User: The target is the SseB protein N-terminal domain-containing protein from Brevundimonas: MQVPPPEETGAALEAAIIAAQNGGSLDDLASVFMGSHVVVMLAEDPGPAPEAISPLTVSTPEGYLALVVFTTAGKCSTWSRNAPQYPYARQVRADWVLNVVGDEYGVAVNPGEAVGFSMPPHGVARMKARVNN

The starting design is a 92-residue minibinder: MIELPAFAYEVDEEEPFVFLRKGIARVDGDRAVVVYESDGEERVVVGEITSKGEFYFVHGIQRYKDDPDRTYRVVVQIPKDPNADEYKDEVV

Modelled complex:
Amino acid sequence: MQVPPPEETGAALEAAIIAAQNGGSLDDLASVFMGSHVVVMLAEDPGPAPEAISPLTVSTPEGYLALVVFTTAGKCSTWSRNAPQYPYARQVRADWVLNVVGDEYGVAVNPGEAVGFSMPPHGVARMKARVNN
Amino acid sequence: MIELPAFAYEVDEEEPFVFLRKGIARVDGDRAVVVYESDGEERVVVGEITSKGEFYFVHGIQRYKDDPDRTYRVVVQIPKDPNADEYKDEVV
Repeated sequence: MQVPPPEETGAALEAAIIAAQNGGSLDDLASVFMGSHVVVMLAEDPGPAPEAISPLTVSTPEGYLALVVFTTAGKCSTWSRNAPQYPYARQVRADWVLNVVGDEYGVAVNPGEAVGFSMPPHGVARMKARVNN
Repeated sequence: MIELPAFAYEVDEEEPFVFLRKGIARVDGDRAVVVYESDGEERVVVGEITSKGEFYFVHGIQRYKDDPDRTYRVVVQIPKDPNADEYKDEVV
């Protein structure tokens, strides 16, 4: 199954987030997220897809480390001031993000935005379990 | 006493997602009363503030109405700047 182009998935992901925030299906949010592209901020020029780069990571108020992703490139511009050491941005598959964070990190989607959410490490584990069925 | 925006996070180990809930904190000395909305309900956390960088933090425990033996924790992040309208995590 092919993942849609990044521009086509940002709005759908945001709509799913809004629905889930308002009591809608978390299963739908999970499914939409797995089919999405997201934007990561990087400390180094990504070139033609270097997998060993260090994406922006934050300490969340909830008490875990999280890889930061954004639903659209426009969302990440609000962070350029807060994280000047991460001047590069790249579209990546959401399932790539889950593989990169392993078992120790969470994921923060649009941190600080009304339309956003985070996955603690246990939430990441649950998302990975969905893929294995 | 000062009113500040508040960003609340309800963390239940049985739930995979955490959503940002916006509210208002009334900070008075070393204590805060935080009112925020979650799932169509107004919720309140009262506690002692701690300070880290540009933020105050309040931690609380909430109980479910239908199952008071089941709890979840709430972390509240409160910007010190009363004009702040934007959430900021600490970059690692």

How does it sit on the target?

Reply: Every structure here is a computed model, and every binding outcome is a prediction rather than a measurement. Binder F17 and F19 rest on a hydrophobic patch around target L26, L29 and F117, while V18, between them, pairs its backbone with target S118. Binder Y9, F57, V75 and Y87 surround target P61. The binder's tail makes backbone hydrogen bonds from E90 and V92 to target S59 and T57. Each design is compared with the best so far, the baseline.

User: What does the binder edit E13Y do to the interaction?

Reply: Nothing notable; the predicted interaction holds. The loop glutamate only grazes target H122 and R126. Tyrosine settles against H122 without evident benefit, so the baseline stays.

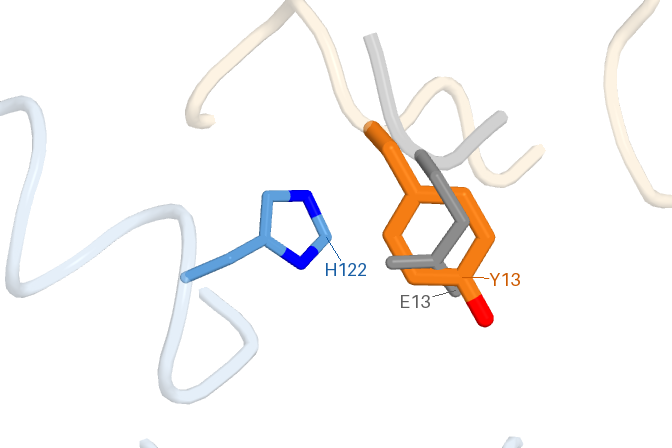
E13Y beside target H122, with the old side chain gray, the new one orange and target residues blue. In every panel, a dashed line is a polar contact in that particular model; the discussion ignores those that don't recur across predictions.

User: Is the design a worse binder after V18I?

Reply: No, it is predicted to bind about the same. On the second strand, isoleucine keeps valine's contacts with target E62, S118 and P120. It also reaches target Y64, but the baseline stands.

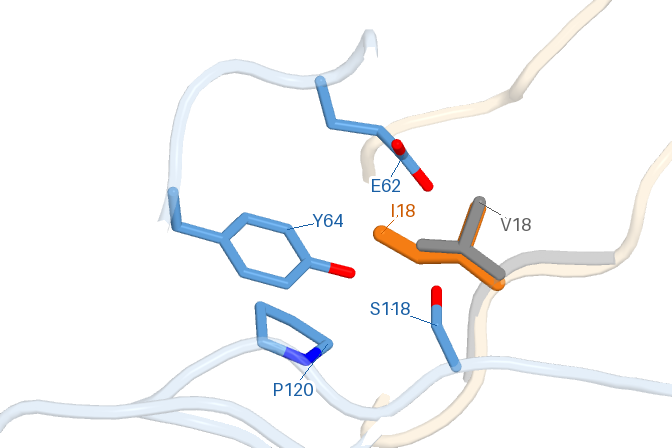
V18I with target E62, Y64, S118 and P120.

User: Does R21G give better affinity?

Reply: No, far poorer predicted affinity, and the binder cannot be placed reliably. The arginine only brushes target Q21, so contacts don't explain this. Glycine's flexibility may destabilize the binder's second strand.

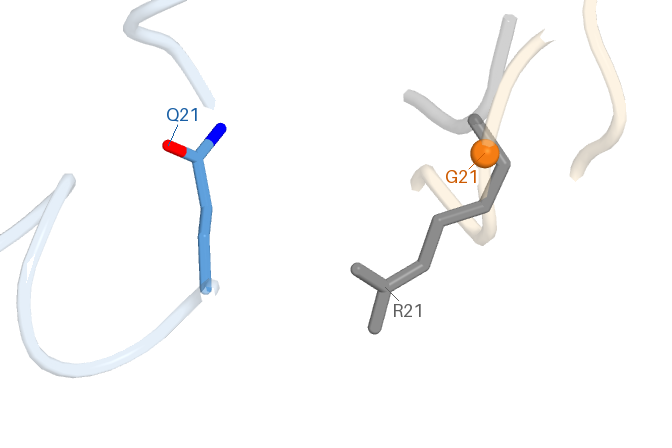
R21G laid onto the earlier pose, near target Q21.

User: Would you keep or drop V75K with E90Y?

Reply: Drop it; predicted binding suffers. Binder position 75, on the seventh strand, shifts from target P61 to E62. In the tail, tyrosine meets target V58, T60 and P111, but the backbone bond to S59 disappears. Either edit could be responsible.

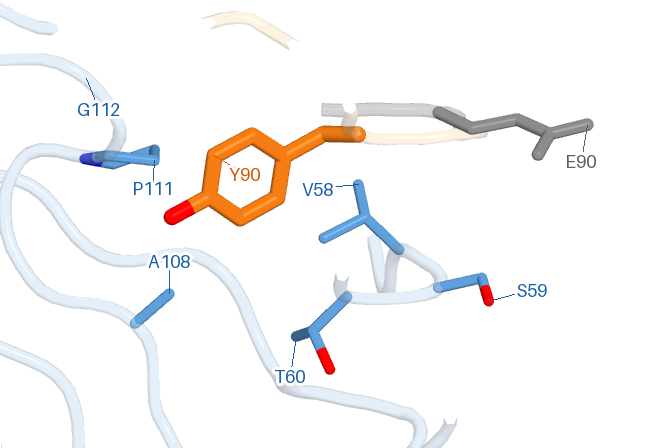
E90Y with target V58, S59, T60 and P111.

User: What is the net effect of L20Y?

Reply: No net effect is predicted. This second-strand residue trades target G112 for E113 and A114, apparently an even exchange, so leucine stays.

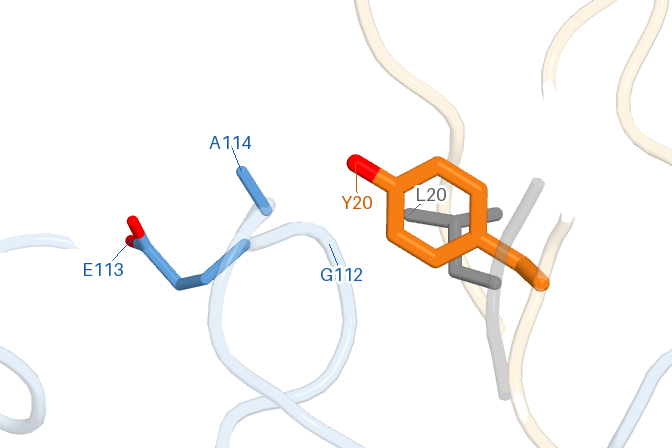
L20Y with target G112, E113 and A114.

User: Say what V18A does to the interaction.

Reply: It holds in the model. Alanine gives up the contacts with target E62 and P120 but keeps the backbone bond to S118, suggesting that this side chain contributes little.

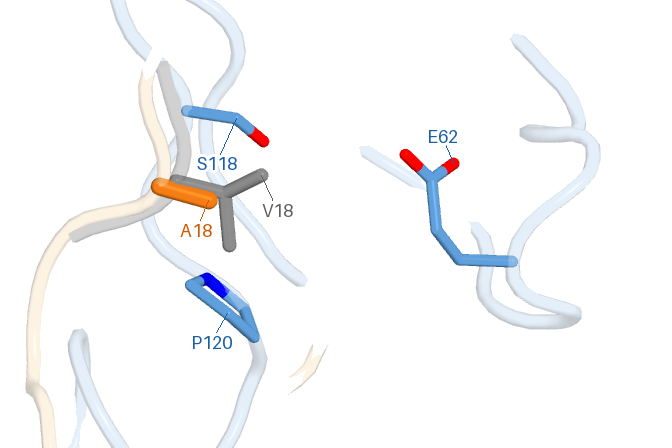
V18A with target E62, S118 and P120.

User: Is binding worse with V75K alone?

Reply: Yes, it is predicted to be worse. Lysine again leaves target P61 for E62, and binder contacts with target H122 and R126 are lost too. A nearby opposite charge seems a poor substitute for valine's nonpolar fit against proline.

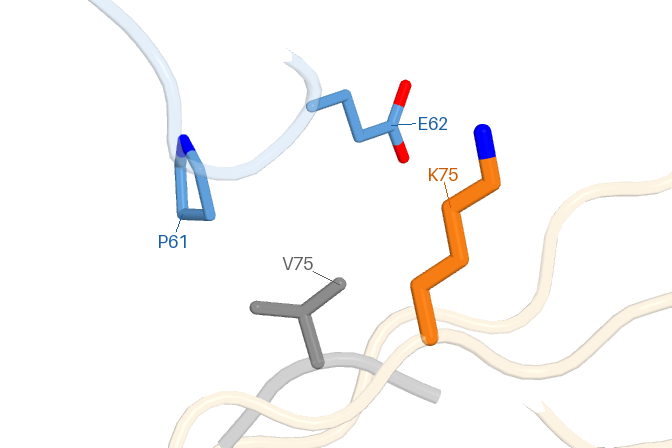
V75K with target P61 and E62.

User: Does V18Y improve on the baseline's affinity?

Reply: No, computed affinity is about equal. Like isoleucine, tyrosine adds target Y64 to the existing contacts, so there appears to be room for bulk here but no reward for it.

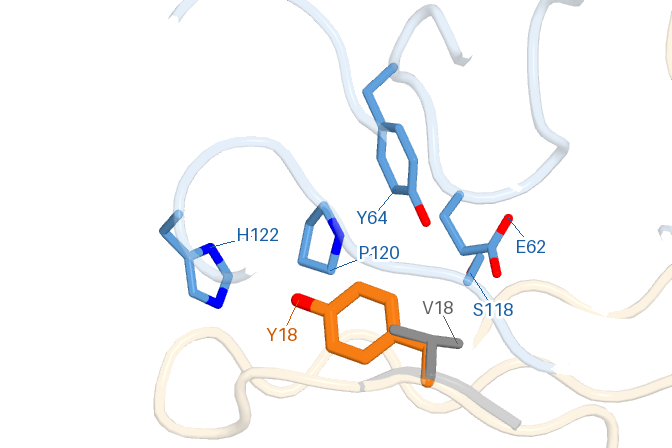
V18Y with target E62, Y64, S118 and P120.

User: Would you keep R73P?

Reply: Either way; predicted binding doesn't shift, and the baseline retains arginine. Proline removes a hydrogen bond from the seventh strand to the backbone of target E62, which therefore looks dispensable.

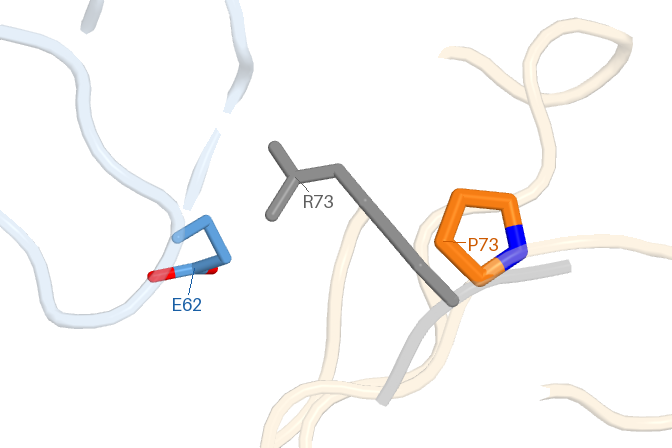
R73P near target E62.

User: What is the net effect of V18H with E90L?

Reply: A net loss in predicted binding. Histidine keeps valine's contacts and adds a hydrogen bond to target E62, while leucine loses the backbone bond to target S59. Given the tolerance at binder position 18, E90L is the likelier cause, though it isn't tested alone.

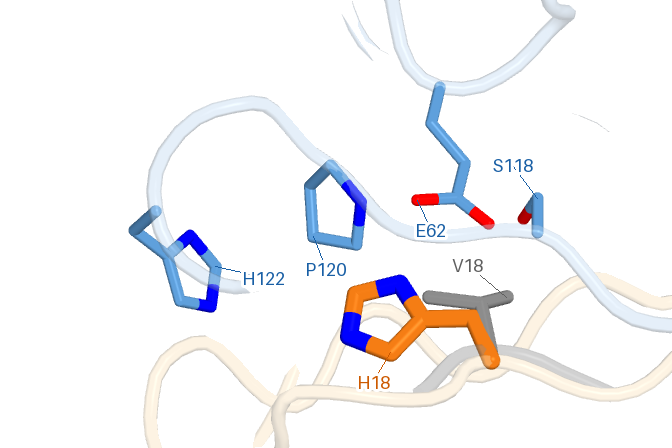
V18H with target E62, S118, P120 and H122.

User: What do E15K and F19M together do to the interaction?

Reply: The modelled interaction holds, and neither edit is carried forward. The loop lysine keeps the backbone bond to target H122 and adds contact with L26. Methionine covers the same target residues as phenylalanine: A20, Q21, L26, L29 and F117.

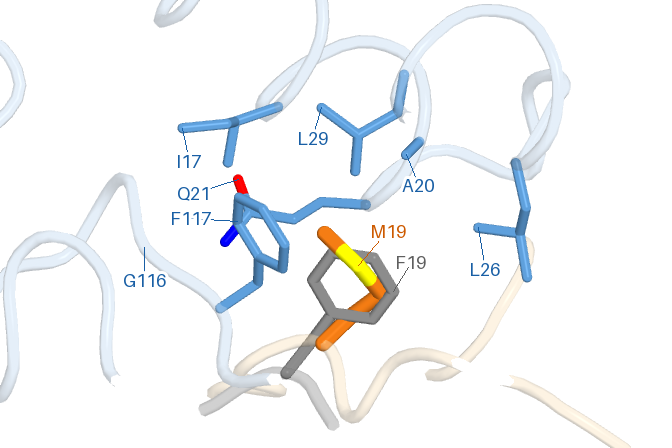
F19M with target A20, Q21, L26, L29 and F117.

User: Does P16L make a worse binder?

Reply: Yes, it is expected to bind worse. The loop proline lies against target R126, whereas leucine meets G123, and binder E15 loses its bond to target H122. The larger side chain may reposition the loop.

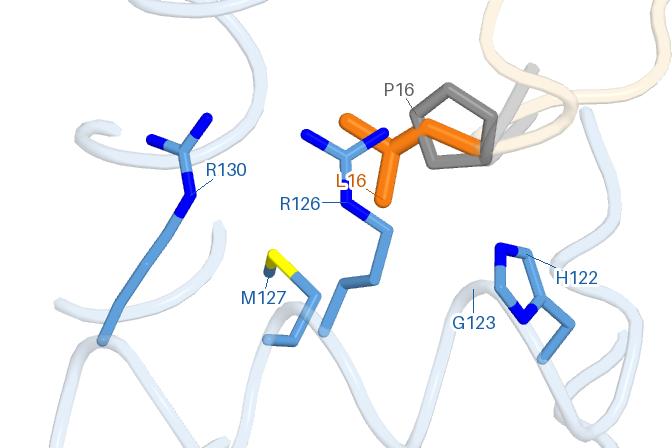
P16L with target H122, G123, R126 and M127.

User: Does E13Q with P16L give better affinity than the baseline?

Reply: No, poorer predicted affinity. Glutamine finds no lasting partner, and leucine again moves from target R126 to G123. This matches P16L alone, pointing to the leucine.

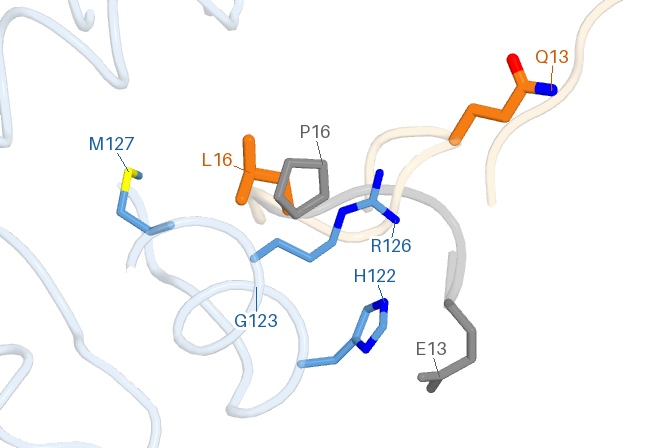
P16L and E13Q with target H122, G123, R126 and M127.

User: Keep or drop F17R with V18K?

Reply: Drop it; predicted binding suffers greatly, and no dependable pose emerges. Binder F17 normally reaches from its loop into target L26, L29, A30, F117, M119 and M127. Putting a charge in that nonpolar patch is the likely problem, although V18K may contribute.

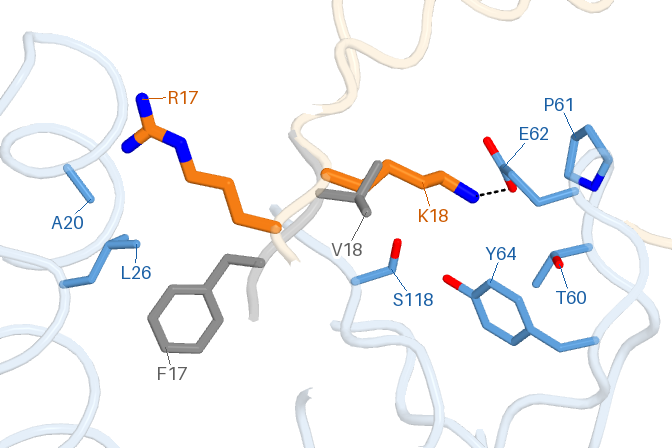
F17R and V18K with target A20, L26, P61, E62 and S118.

User: What is the net effect of Y9T with V92R?

Reply: None is predicted, so the baseline stands. On the first strand, threonine replaces ring contacts with target P61 and E62 by a hydrogen bond to E62. The terminal arginine loses valine's packing and backbone bond to target T57, merely skimming S59. Either those contacts matter little or the edits offset each other.

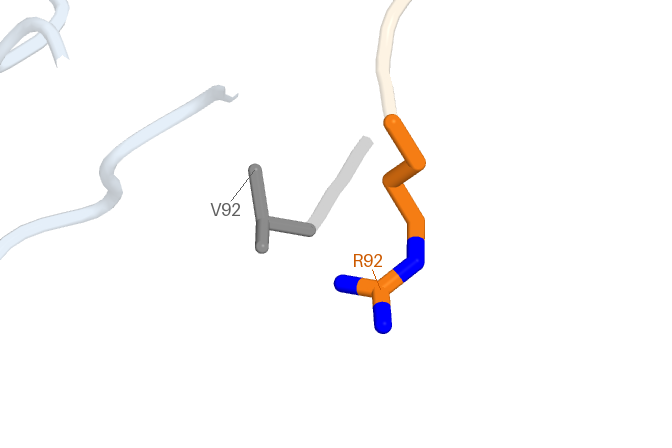
V92R, with the old binder laid onto the new pose.

User: Say what Y9F with Y87F does to the interaction.

Reply: It tightens the predicted interaction, and this design becomes the baseline. Binder F9 still touches target P61 and E62, while F87, in a loop, keeps target P111 and G112 but leaves P61. Shedding hydroxyls may suit these nonpolar prolines, but the contacts show no clear cause, and neither edit can be credited alone.

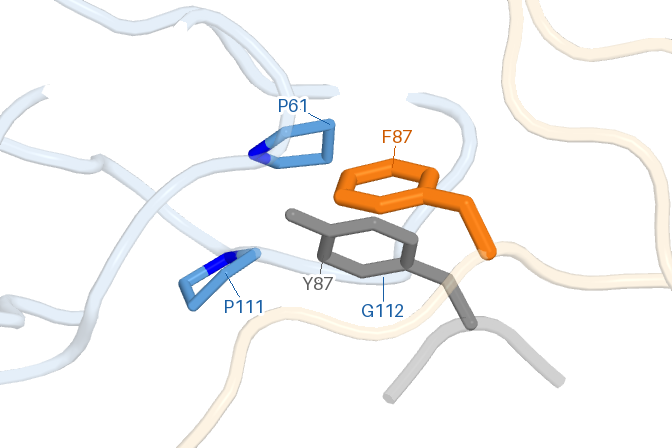
Y87F with target P61, P111 and G112.

User: Is this baseline a worse binder after F19M?

Reply: Yes, it is predicted to bind worse, although methionine touches the same target residues. A rigid ring may fill the patch better. That inference is tentative, since F19M is tolerated alongside E15K on the earlier baseline.

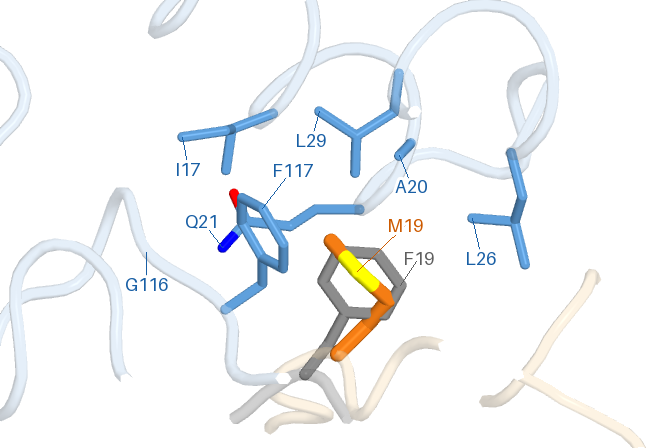
F19M among target A20, Q21, L26, L29 and F117.

User: Does D89P give better affinity?

Reply: Yes, better predicted affinity, and it joins the baseline. The tail aspartate touches only target V58, whereas proline also reaches W79 and P111. Its ring plausibly suits that nonpolar surface and may stiffen the tail.

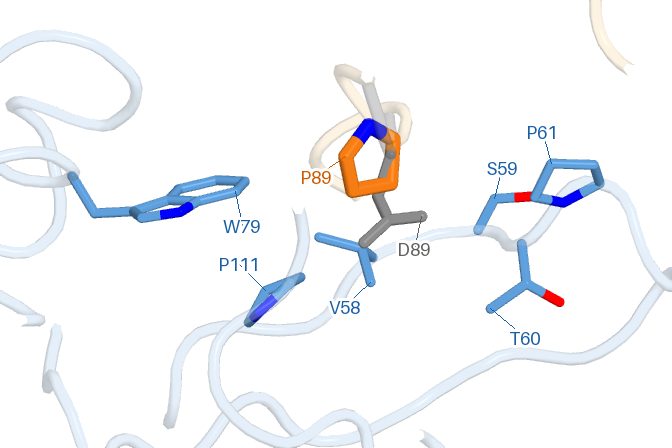
D89P with target V58, S59, W79 and P111.

User: Would you keep or drop P16S?

Reply: Keep it; predicted binding improves. In the current baseline, the proline lies against target G123. Serine instead hydrogen-bonds to target R126, and binder D12 gains target L26, though the loop's bonds to H122 go. A small polar side chain seems to suit this spot better than proline or leucine.

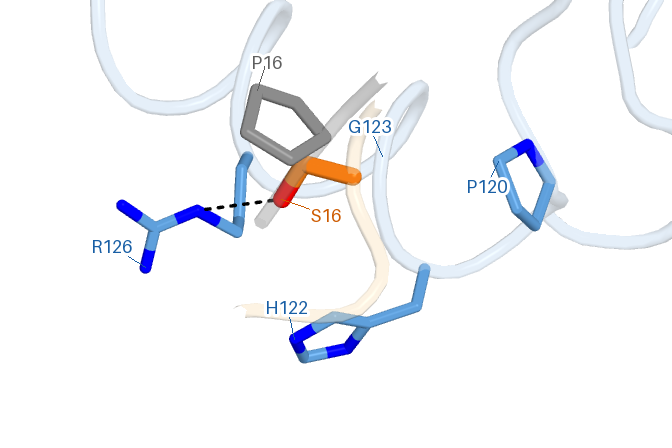
P16S with target P120, H122, G123 and R126.

User: Which design is best overall?

Reply: The one carrying Y9F, P16S, Y87F and D89P, predicted to bind far better than the start, with a confidently modelled interface: MIELPAFAFEVDEEESFVFLRKGIARVDGDRAVVVYESDGEERVVVGEITSKGEFYFVHGIQRYKDDPDRTYRVVVQIPKDPNADEFKPEVV

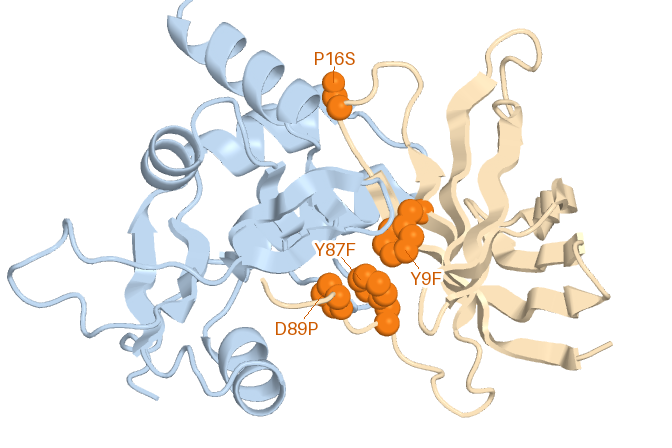
The final complex, with the target pale blue, the binder pale orange and side chains that differ from the start as orange spheres.

User: What does this target want from a binder?

Reply: The predictions favor phenylalanines at binder positions 17 and 19, against the patch around target L26, L29 and F117. Around target P61 they favor nonpolar groups: binder V75, plus F9 and F87 as a pair. They also favor proline at binder 89, against target V58 and W79, and serine at binder 16, facing target R126.

Backbone bonds from binder 18 to target S118 and from binder 90 to target S59 look worth preserving, though side chains from alanine to tyrosine fit at 18. In the binder, the predictions argue against glycine at 21, lysine at 75, leucine at 16 and, probably, a charge at 17.